# Minibinder mutants against a Flavobacteriaceae HMA domain

An exposed β-strand poses a mixed chemical problem. Its backbone groups need hydrogen-bond partners once water is displaced, while the nonpolar side chains beside them need a close-fitting cover. The site on this target, an HMA domain-containing protein from Flavobacteriaceae, lies mostly on strands, with alanine and valine set among asparagines, hydroxyl groups and a glutamate.

Target sequence: MELNFKVQNLKCGGCANSITKKLLSLNEVNAVNVNSETAEVTVSTTNASSEAILRETLLSLGYPVEGDKNAITSKAKSFISCATGRMSN

Starting binder, 89 residues: SRLMRLRRFLESMKRMASNPNTIYSLKGRRNMATTAMEYLEEVLKRDPGNREARRLYREVFRLYEIAERISNEEFRKRMLYLLERILVQ

Folding the sequences together gives this model.
């Protein structure tokens, strides 16, 4: 099953590594595609109920889905996640 | 029908594989290969004389056997190639 999210705070390609690693760590996730140019995250999952956990995971990384709250803490988290993703590359 | 449901999964898998930035978990590689084999099993139930479907089944099984030992890019390219042929069956 394919789920597509438009997210906030995604500004650079380095952030894509952090999002990808975290989402792939989830048992139900088969594949991840992150387009940092369009701020789209596409996820292949094994079951339909995965949307909620995927939204929560993106929020926890600081990339809330478009329309969800984007607090100052989310913006700080995305900056940190982006730096971490570059170091893990 | 089961055939049509599996076909929709394969079409989604093809869209993901068409994007060079798609990253697969090791479990995800196995899941995609087994889903493709299930689809071909359904094709063969309805058309037992389909030699191309039998050939493709063997090719997907070979990819399944090596899926965890090849790079992400190699898996993506091989899966895309196979899905393109499978979906015309």
């Amino acid at each position: 099953m394919e789920l597509n999210f438009k997210v906030q705070n995604l500004k650079c390609g380095g952030c894509a590594n952090s999002i990808t690693k975290k989402l792939l760590s989830l048992n139900e996730v088969n594949a991840v595609n992150v387009n940092s140019e369009t701020a789209e995250v596409t996820v292949s999952t094994t079951n339909a109920s995965s949307e909620a956990i995927l939204r929560e995971t993106l929020l926890s990384l600081g990339y809330p889905v478009e329309g969800d709250k984007n607090a100052i803490t989310s913006k700080a988290k995305s900056f940190i996640s982006c730096a971490t993703g570059r170091m893990s590359n | 029908s089961r055939l049509m449901r599996l076909r929709r999964f394969l079409e989604s898998m093809k869209r993901m594989a068409s994007n060079p930035n798609t990253i697969y978990s090791l479990k995800g590689r196995r899941n995609m290969a087994t889903t493709a084999m299930e689809y071909l099993e359904e094709v063969l139930k309805r058309d037992p004389g389909n030699r191309e479907a039998r050939r493709l089944y063997r090719e997907v099984f070979r990819l399944y056997e090596i899926a965890e030992r090849i790079s992400n890019e190699e898996f993506r390219k091989r899966m895309l190639y196979l899905l393109e042929r499978i979906l015309v069956q």

All structures and effects described here are computed predictions, untested by experiment.

In the starting model, the binder's first helix lies against target M1, E2, A31, V32 and T42. The following loop runs along target V29 to N33, and the second helix reaches target N27 and N30. Every mutation is in the binder, and each mutant is made from and compared with the baseline, the best design up to that point.

## 1. K27L

Carrying K27L, the binder is predicted to hold the target more weakly than the baseline does. Binder K27 rests against target N27 and hydrogen-bonds to its backbone. A leucine side chain cannot donate that bond, which may explain the loss, although the mutant cannot be placed reliably on the target. Lysine stays.

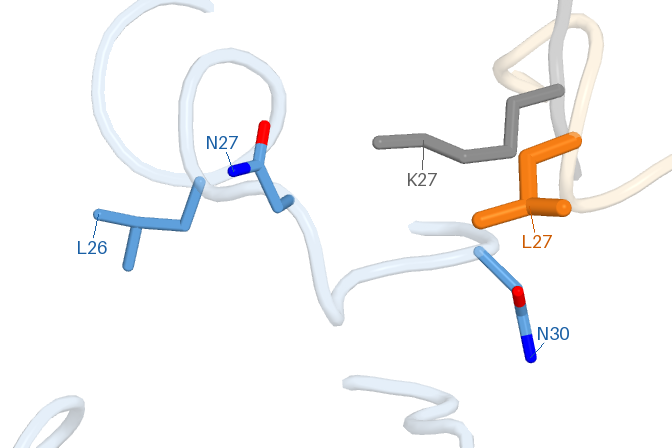
K27L with target L26, N27 and N30, showing the old side chain in gray, the new one in orange and target residues in blue. Dashes in these pictures mark polar contacts in a single prediction; the description keeps to bonds found in a majority of the models.

## 2. N19S

The N19S mutant gives about the same predicted affinity as the baseline. Binder N19 both hydrogen-bonds to and packs against target N33. Serine keeps the bond without the packing, and binder M16 picks up contact with target S44. One small polar residue seems able to stand in for another here, but with no clear gain the mutation is not kept.

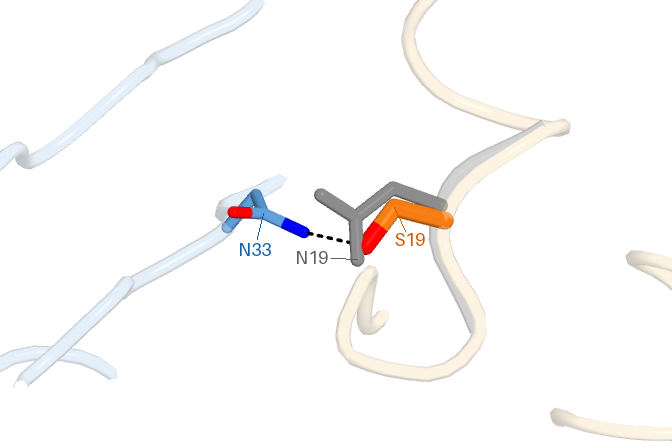
N19S, shown with target N33.

## 3. M16G

Binding after M16G is predicted to be weaker. Binder M16 extends from the first helix to cover target A31, V32 and T42, whereas the mutant has no dependable bound model. Glycine removes the side chain and tends to destabilize helices, so either lost packing or a looser helix could be responsible. The baseline is unchanged.

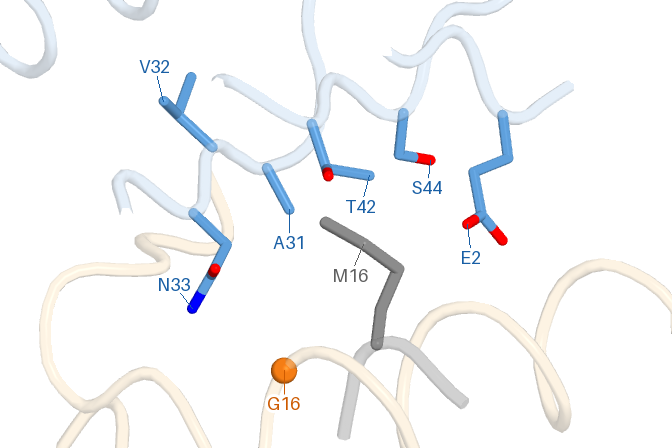
M16G laid onto the baseline's pose, with target E2, A31, V32, N33, T42 and S44.

## 4. Y24F

In silico, the Y24F mutant's affinity improves over the baseline. Both rings sit against target A31 from the binder's loop. Elsewhere, binder M16 gains contact with target S44, and binder N19 stops packing against target N33. The tyrosine hydroxyl makes no hydrogen bond to the target, so a wholly nonpolar ring plausibly covers the alanine methyl group at a lower cost in shed water. Y24F is carried forward.

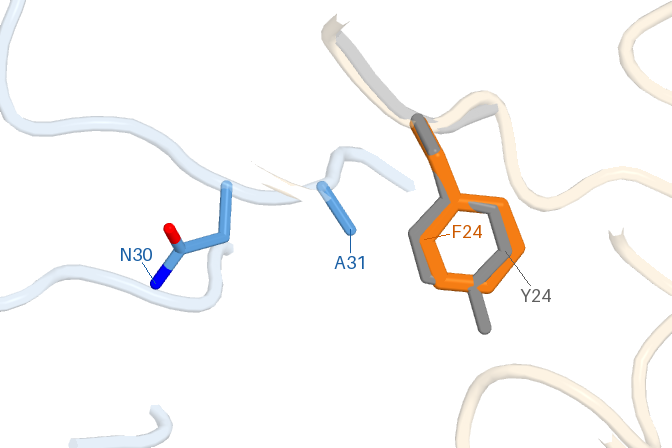
Y24F beside target N30 and A31.

## 5. M16L

With M16L, the modelled interaction is far weaker than the baseline's. Binder M16 now touches target A31, V32, T42 and S44, but the leucine mutant's placement is uncertain. Leucine is also hydrophobic and favors helices, which points to shape: its shorter, branched side chain probably cannot follow the surface as flexible methionine does. Methionine is retained.

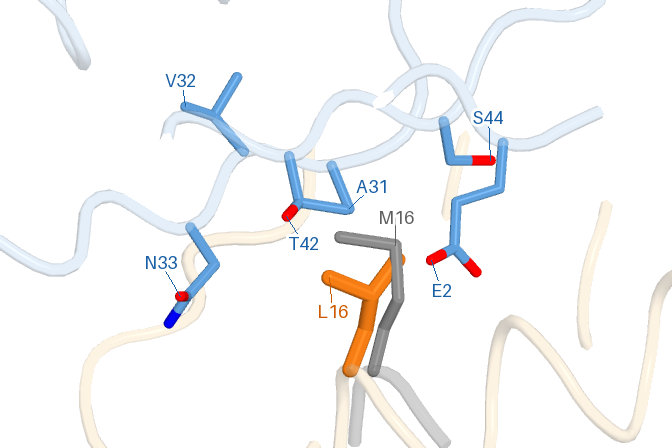
M16L among target E2, A31, V32, N33, T42 and S44.

## 6. M16S

M16S brings a large loss of predicted affinity. No trustworthy complex emerges, and serine is presumably too short and polar to replace methionine over target A31, V32, T42 and S44. Together with glycine and leucine, it suggests that this binder position needs both reach and nonpolar surface. The mutation is dropped.

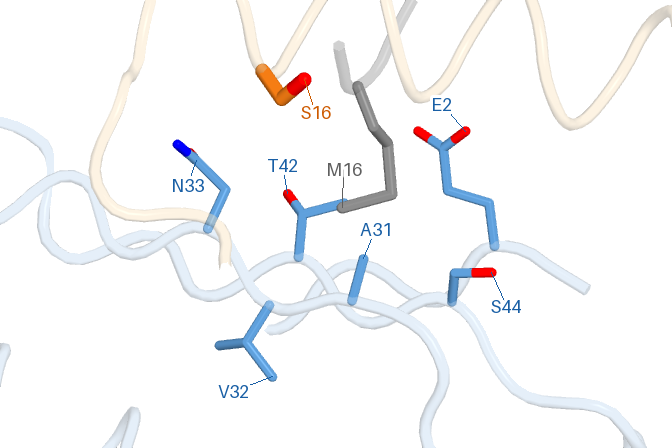
M16S superimposed on the baseline's pose, with target E2, A31, V32, N33, T42 and S44.

## 7. N21H

After N21H, computed binding is much weaker. Binder N21, in the loop, only grazes target V32 and N33, and the mutant has no well-defined bound position. Such light contacts do not explain so large a loss. Asparagine readily adopts unusual backbone angles and may help shape the loop in a way histidine does not. N21 remains.

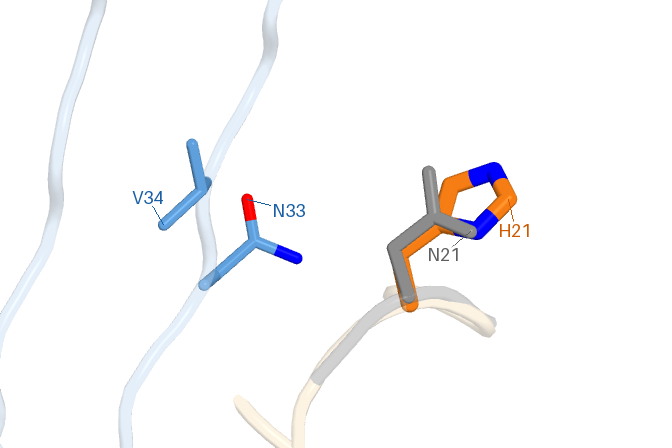
N21H near target N33 and V34.

## 8. S25N

The S25N mutant's predicted affinity declines sharply relative to the baseline. Binder S25 hydrogen-bonds through its hydroxyl to the backbone of target V29 and N30, while its own backbone pairs with that of target N30. The mutant's contacts cannot be read with confidence. A larger amide probably does not fit where the two main chains come so close, and the mutation is discarded.

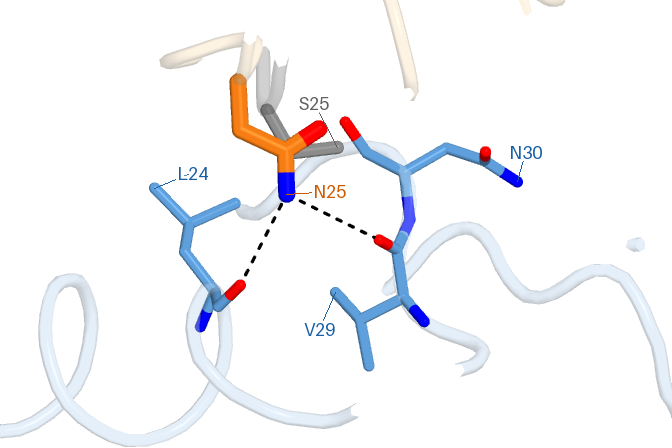
S25N with target L24, V29 and N30.

## 9. T22I

Carrying T22I, the binder is expected to interact with the target far more weakly than the baseline does. Binder T22 hydrogen-bonds from the loop to target N33. Isoleucine keeps threonine's branching but lacks the hydroxyl, so it may leave the target amide facing a group that cannot bond to it. The mutant's pose is too uncertain to confirm this. Threonine stays.

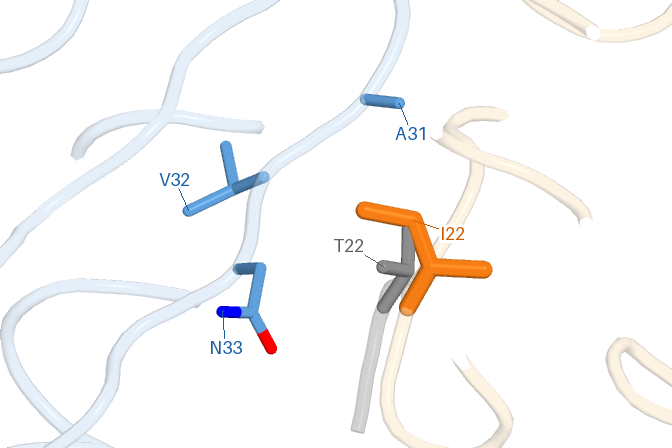
T22I alongside target A31, V32 and N33.

## 10. F9E

F9E brings a large gain in predicted affinity. In the baseline, binder F9 on the first helix merely brushes target N30 and S44, and the new glutamate makes no persistent target contact. Binder M16 adds packing against target E2, while binder N19 loses its hydrogen bond to target N33.

These shifts do not readily account for the size of the gain. One possibility is that a poorly buried aromatic ring gives way to a residue better suited to water, letting the helix settle differently. F9E joins Y24F in the baseline.

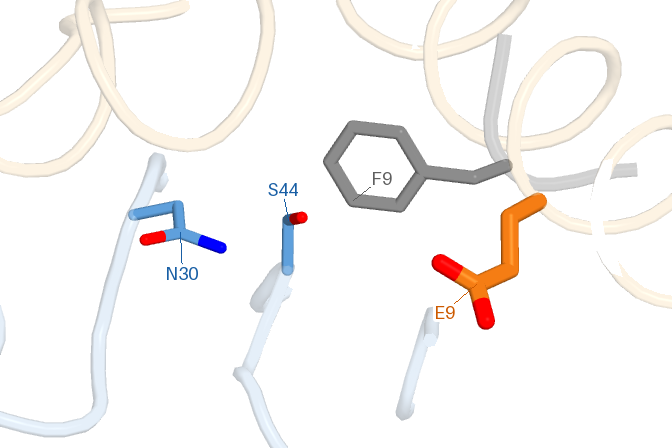
F9E, shown with target N30 and S44.

## 11. N19K

Binding after N19K is predicted to be far weaker. In this baseline, binder N19 lies against target N33, and lysine does the same, so the contacts leave the loss unexplained. Since serine is tolerated in the starting design, lysine's length or charge may be the difficulty at this loop position. The mutation is not kept.

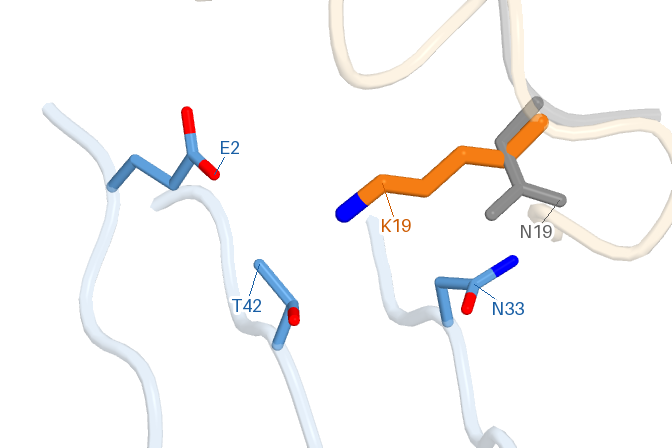
N19K with target E2, N33 and T42.

## 12. S12R

In silico, the S12R mutant's affinity falls far below the baseline's. Binder S12, on the first helix, hydrogen-bonds to target E2. Arginine forms no salt bridge in its place and only skims target M1 and E2, while binder M16 loses contact with target E2 and S44. Despite its complementary charge, arginine seems too long for the spot and may disturb the packing one helical turn away. Serine is retained.

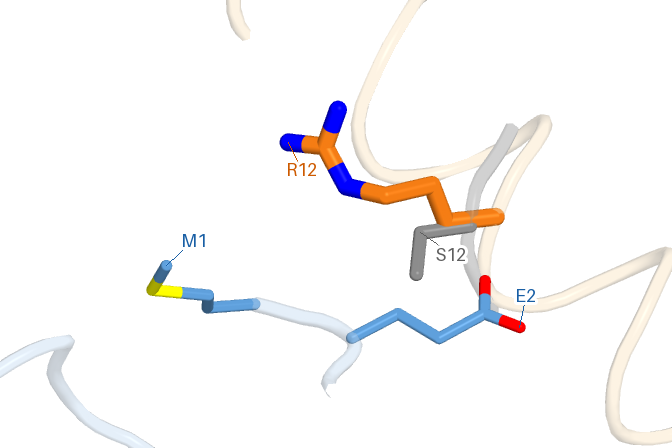
S12R beside target M1 and E2.

## 13. F24D

With F24D, the binder forms a much weaker modelled interaction than the baseline. Binder F24 covers target A31, whereas the aspartate mutant finds no convincing placement. A short, charged side chain is a poor partner for a methyl group and is costly to remove from water. The order of phenylalanine, tyrosine and aspartate is consistent with a preference for nonpolar cover. F24 stays.

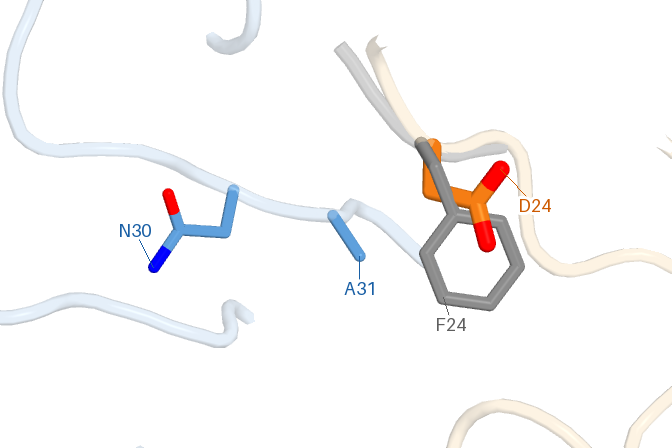
F24D near target N30 and A31.

## 14. M32Y

The M32Y mutant gains predicted affinity. Binder M32, on the second helix, has no lasting contact with the target. Tyrosine packs against target N30 and S44 and hydrogen-bonds to that serine. Its rigid ring and polar tip appear well matched to this polar patch, extending the interface without costing other contacts. M32Y is carried forward with F9E and Y24F.

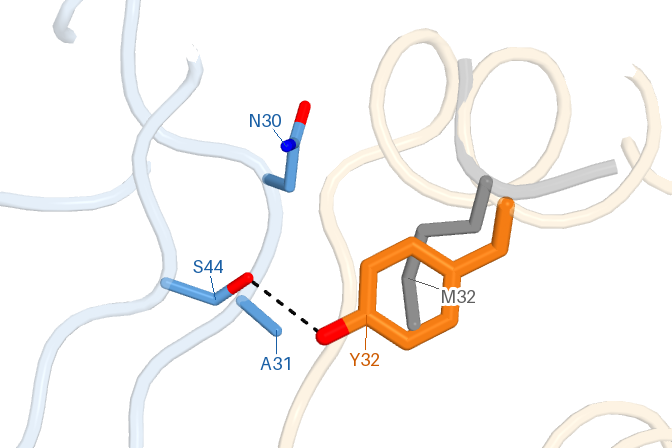
M32Y with target N30, A31 and S44.

## 15. S25M

After S25M, computed binding is far weaker. Methionine has no hydroxyl to reproduce the bonds from binder S25 to the backbone of target V29 and N30, and the mutant cannot be positioned with any certainty. As with asparagine, extra bulk probably interferes with the loop's close approach. The baseline stands.

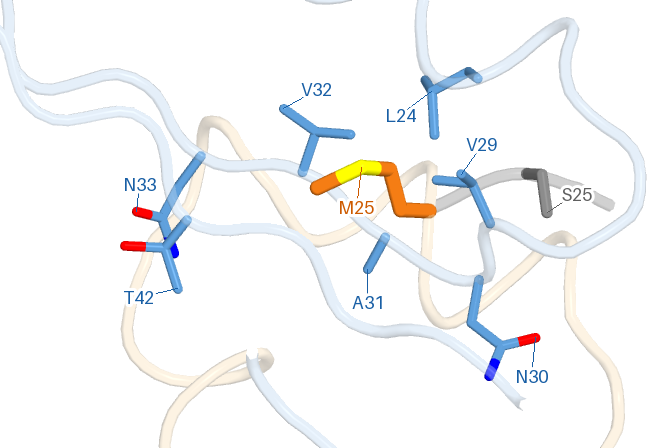
S25M laid onto the baseline's pose, with target residues including L24, V29, N30 and A31.

## 16. S25T

The S25T mutant's predicted affinity drops steeply relative to the baseline. Threonine preserves the hydrogen bonds to the backbone of target V29 and N30, including the main-chain pairing, and adds contact with target L24. Binder N31 gains packing against target N30, while binder Y32 loses it.

With the bonds intact, the contacts explain the drop only partly. The added methyl group may strain a tight fit, which would agree with all three larger replacements faring poorly. Serine is kept.

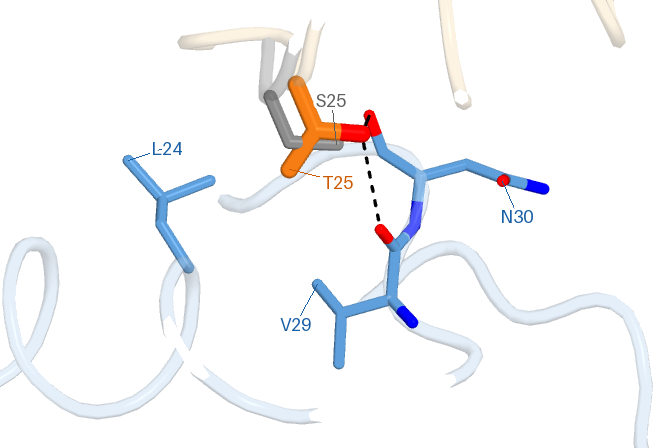
S25T alongside target L24, V29 and N30.

## The final design

The best design overall carries F9E, Y24F and M32Y. It is predicted to bind far better than the starting design, and its interface is modelled with confidence.

Final sequence: SRLMRLRRELESMKRMASNPNTIFSLKGRRNYATTAMEYLEEVLKRDPGNREARRLYREVFRLYEIAERISNEEFRKRMLYLLERILVQ

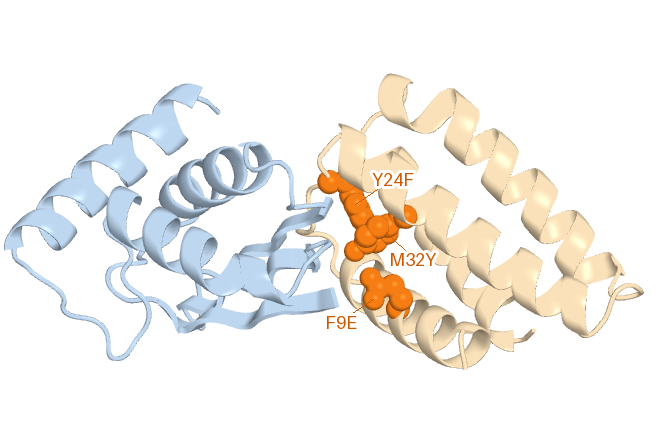
The whole final complex, with the target in pale blue, the binder in pale orange and the side chains changed by F9E, Y24F and M32Y as orange spheres.

## What this target wants from a binder

The predictions favor a loop that pairs closely with the target's strand. Binder I23 and S25 make main-chain hydrogen bonds to target V32 and N30 respectively, and the isoleucine also leans on target T20 and L24. Binder position 25 does best with serine, position 24 with a nonpolar ring over target A31, and position 22 with a hydroxyl for target N33. Asparagine is preferred to histidine at binder position 21, and a small polar residue suits position 19.

On the binder's helices, the models favor methionine at 16 across target E2, A31, V32, T42 and S44, and tyrosine at 32 against target N30 and S44. Binder S12 shares target E2 with a salt bridge from binder R15, and binder N31 bonds to target N30, though no mutant tests R15, I23 or N31. Glutamate is favored over phenylalanine at binder position 9. It bonds to the backbone of target M1 in the final model, but its gain appears before that bond does.

The predictions argue against shortening binder M16, enlarging binder S25 even by a methyl group, and placing long cationic side chains at binder positions 12 or 19. They also disfavor aspartate at binder position 24, and purely hydrophobic replacements for the hydrogen-bonding side chains of binder T22 and, in the starting design, K27.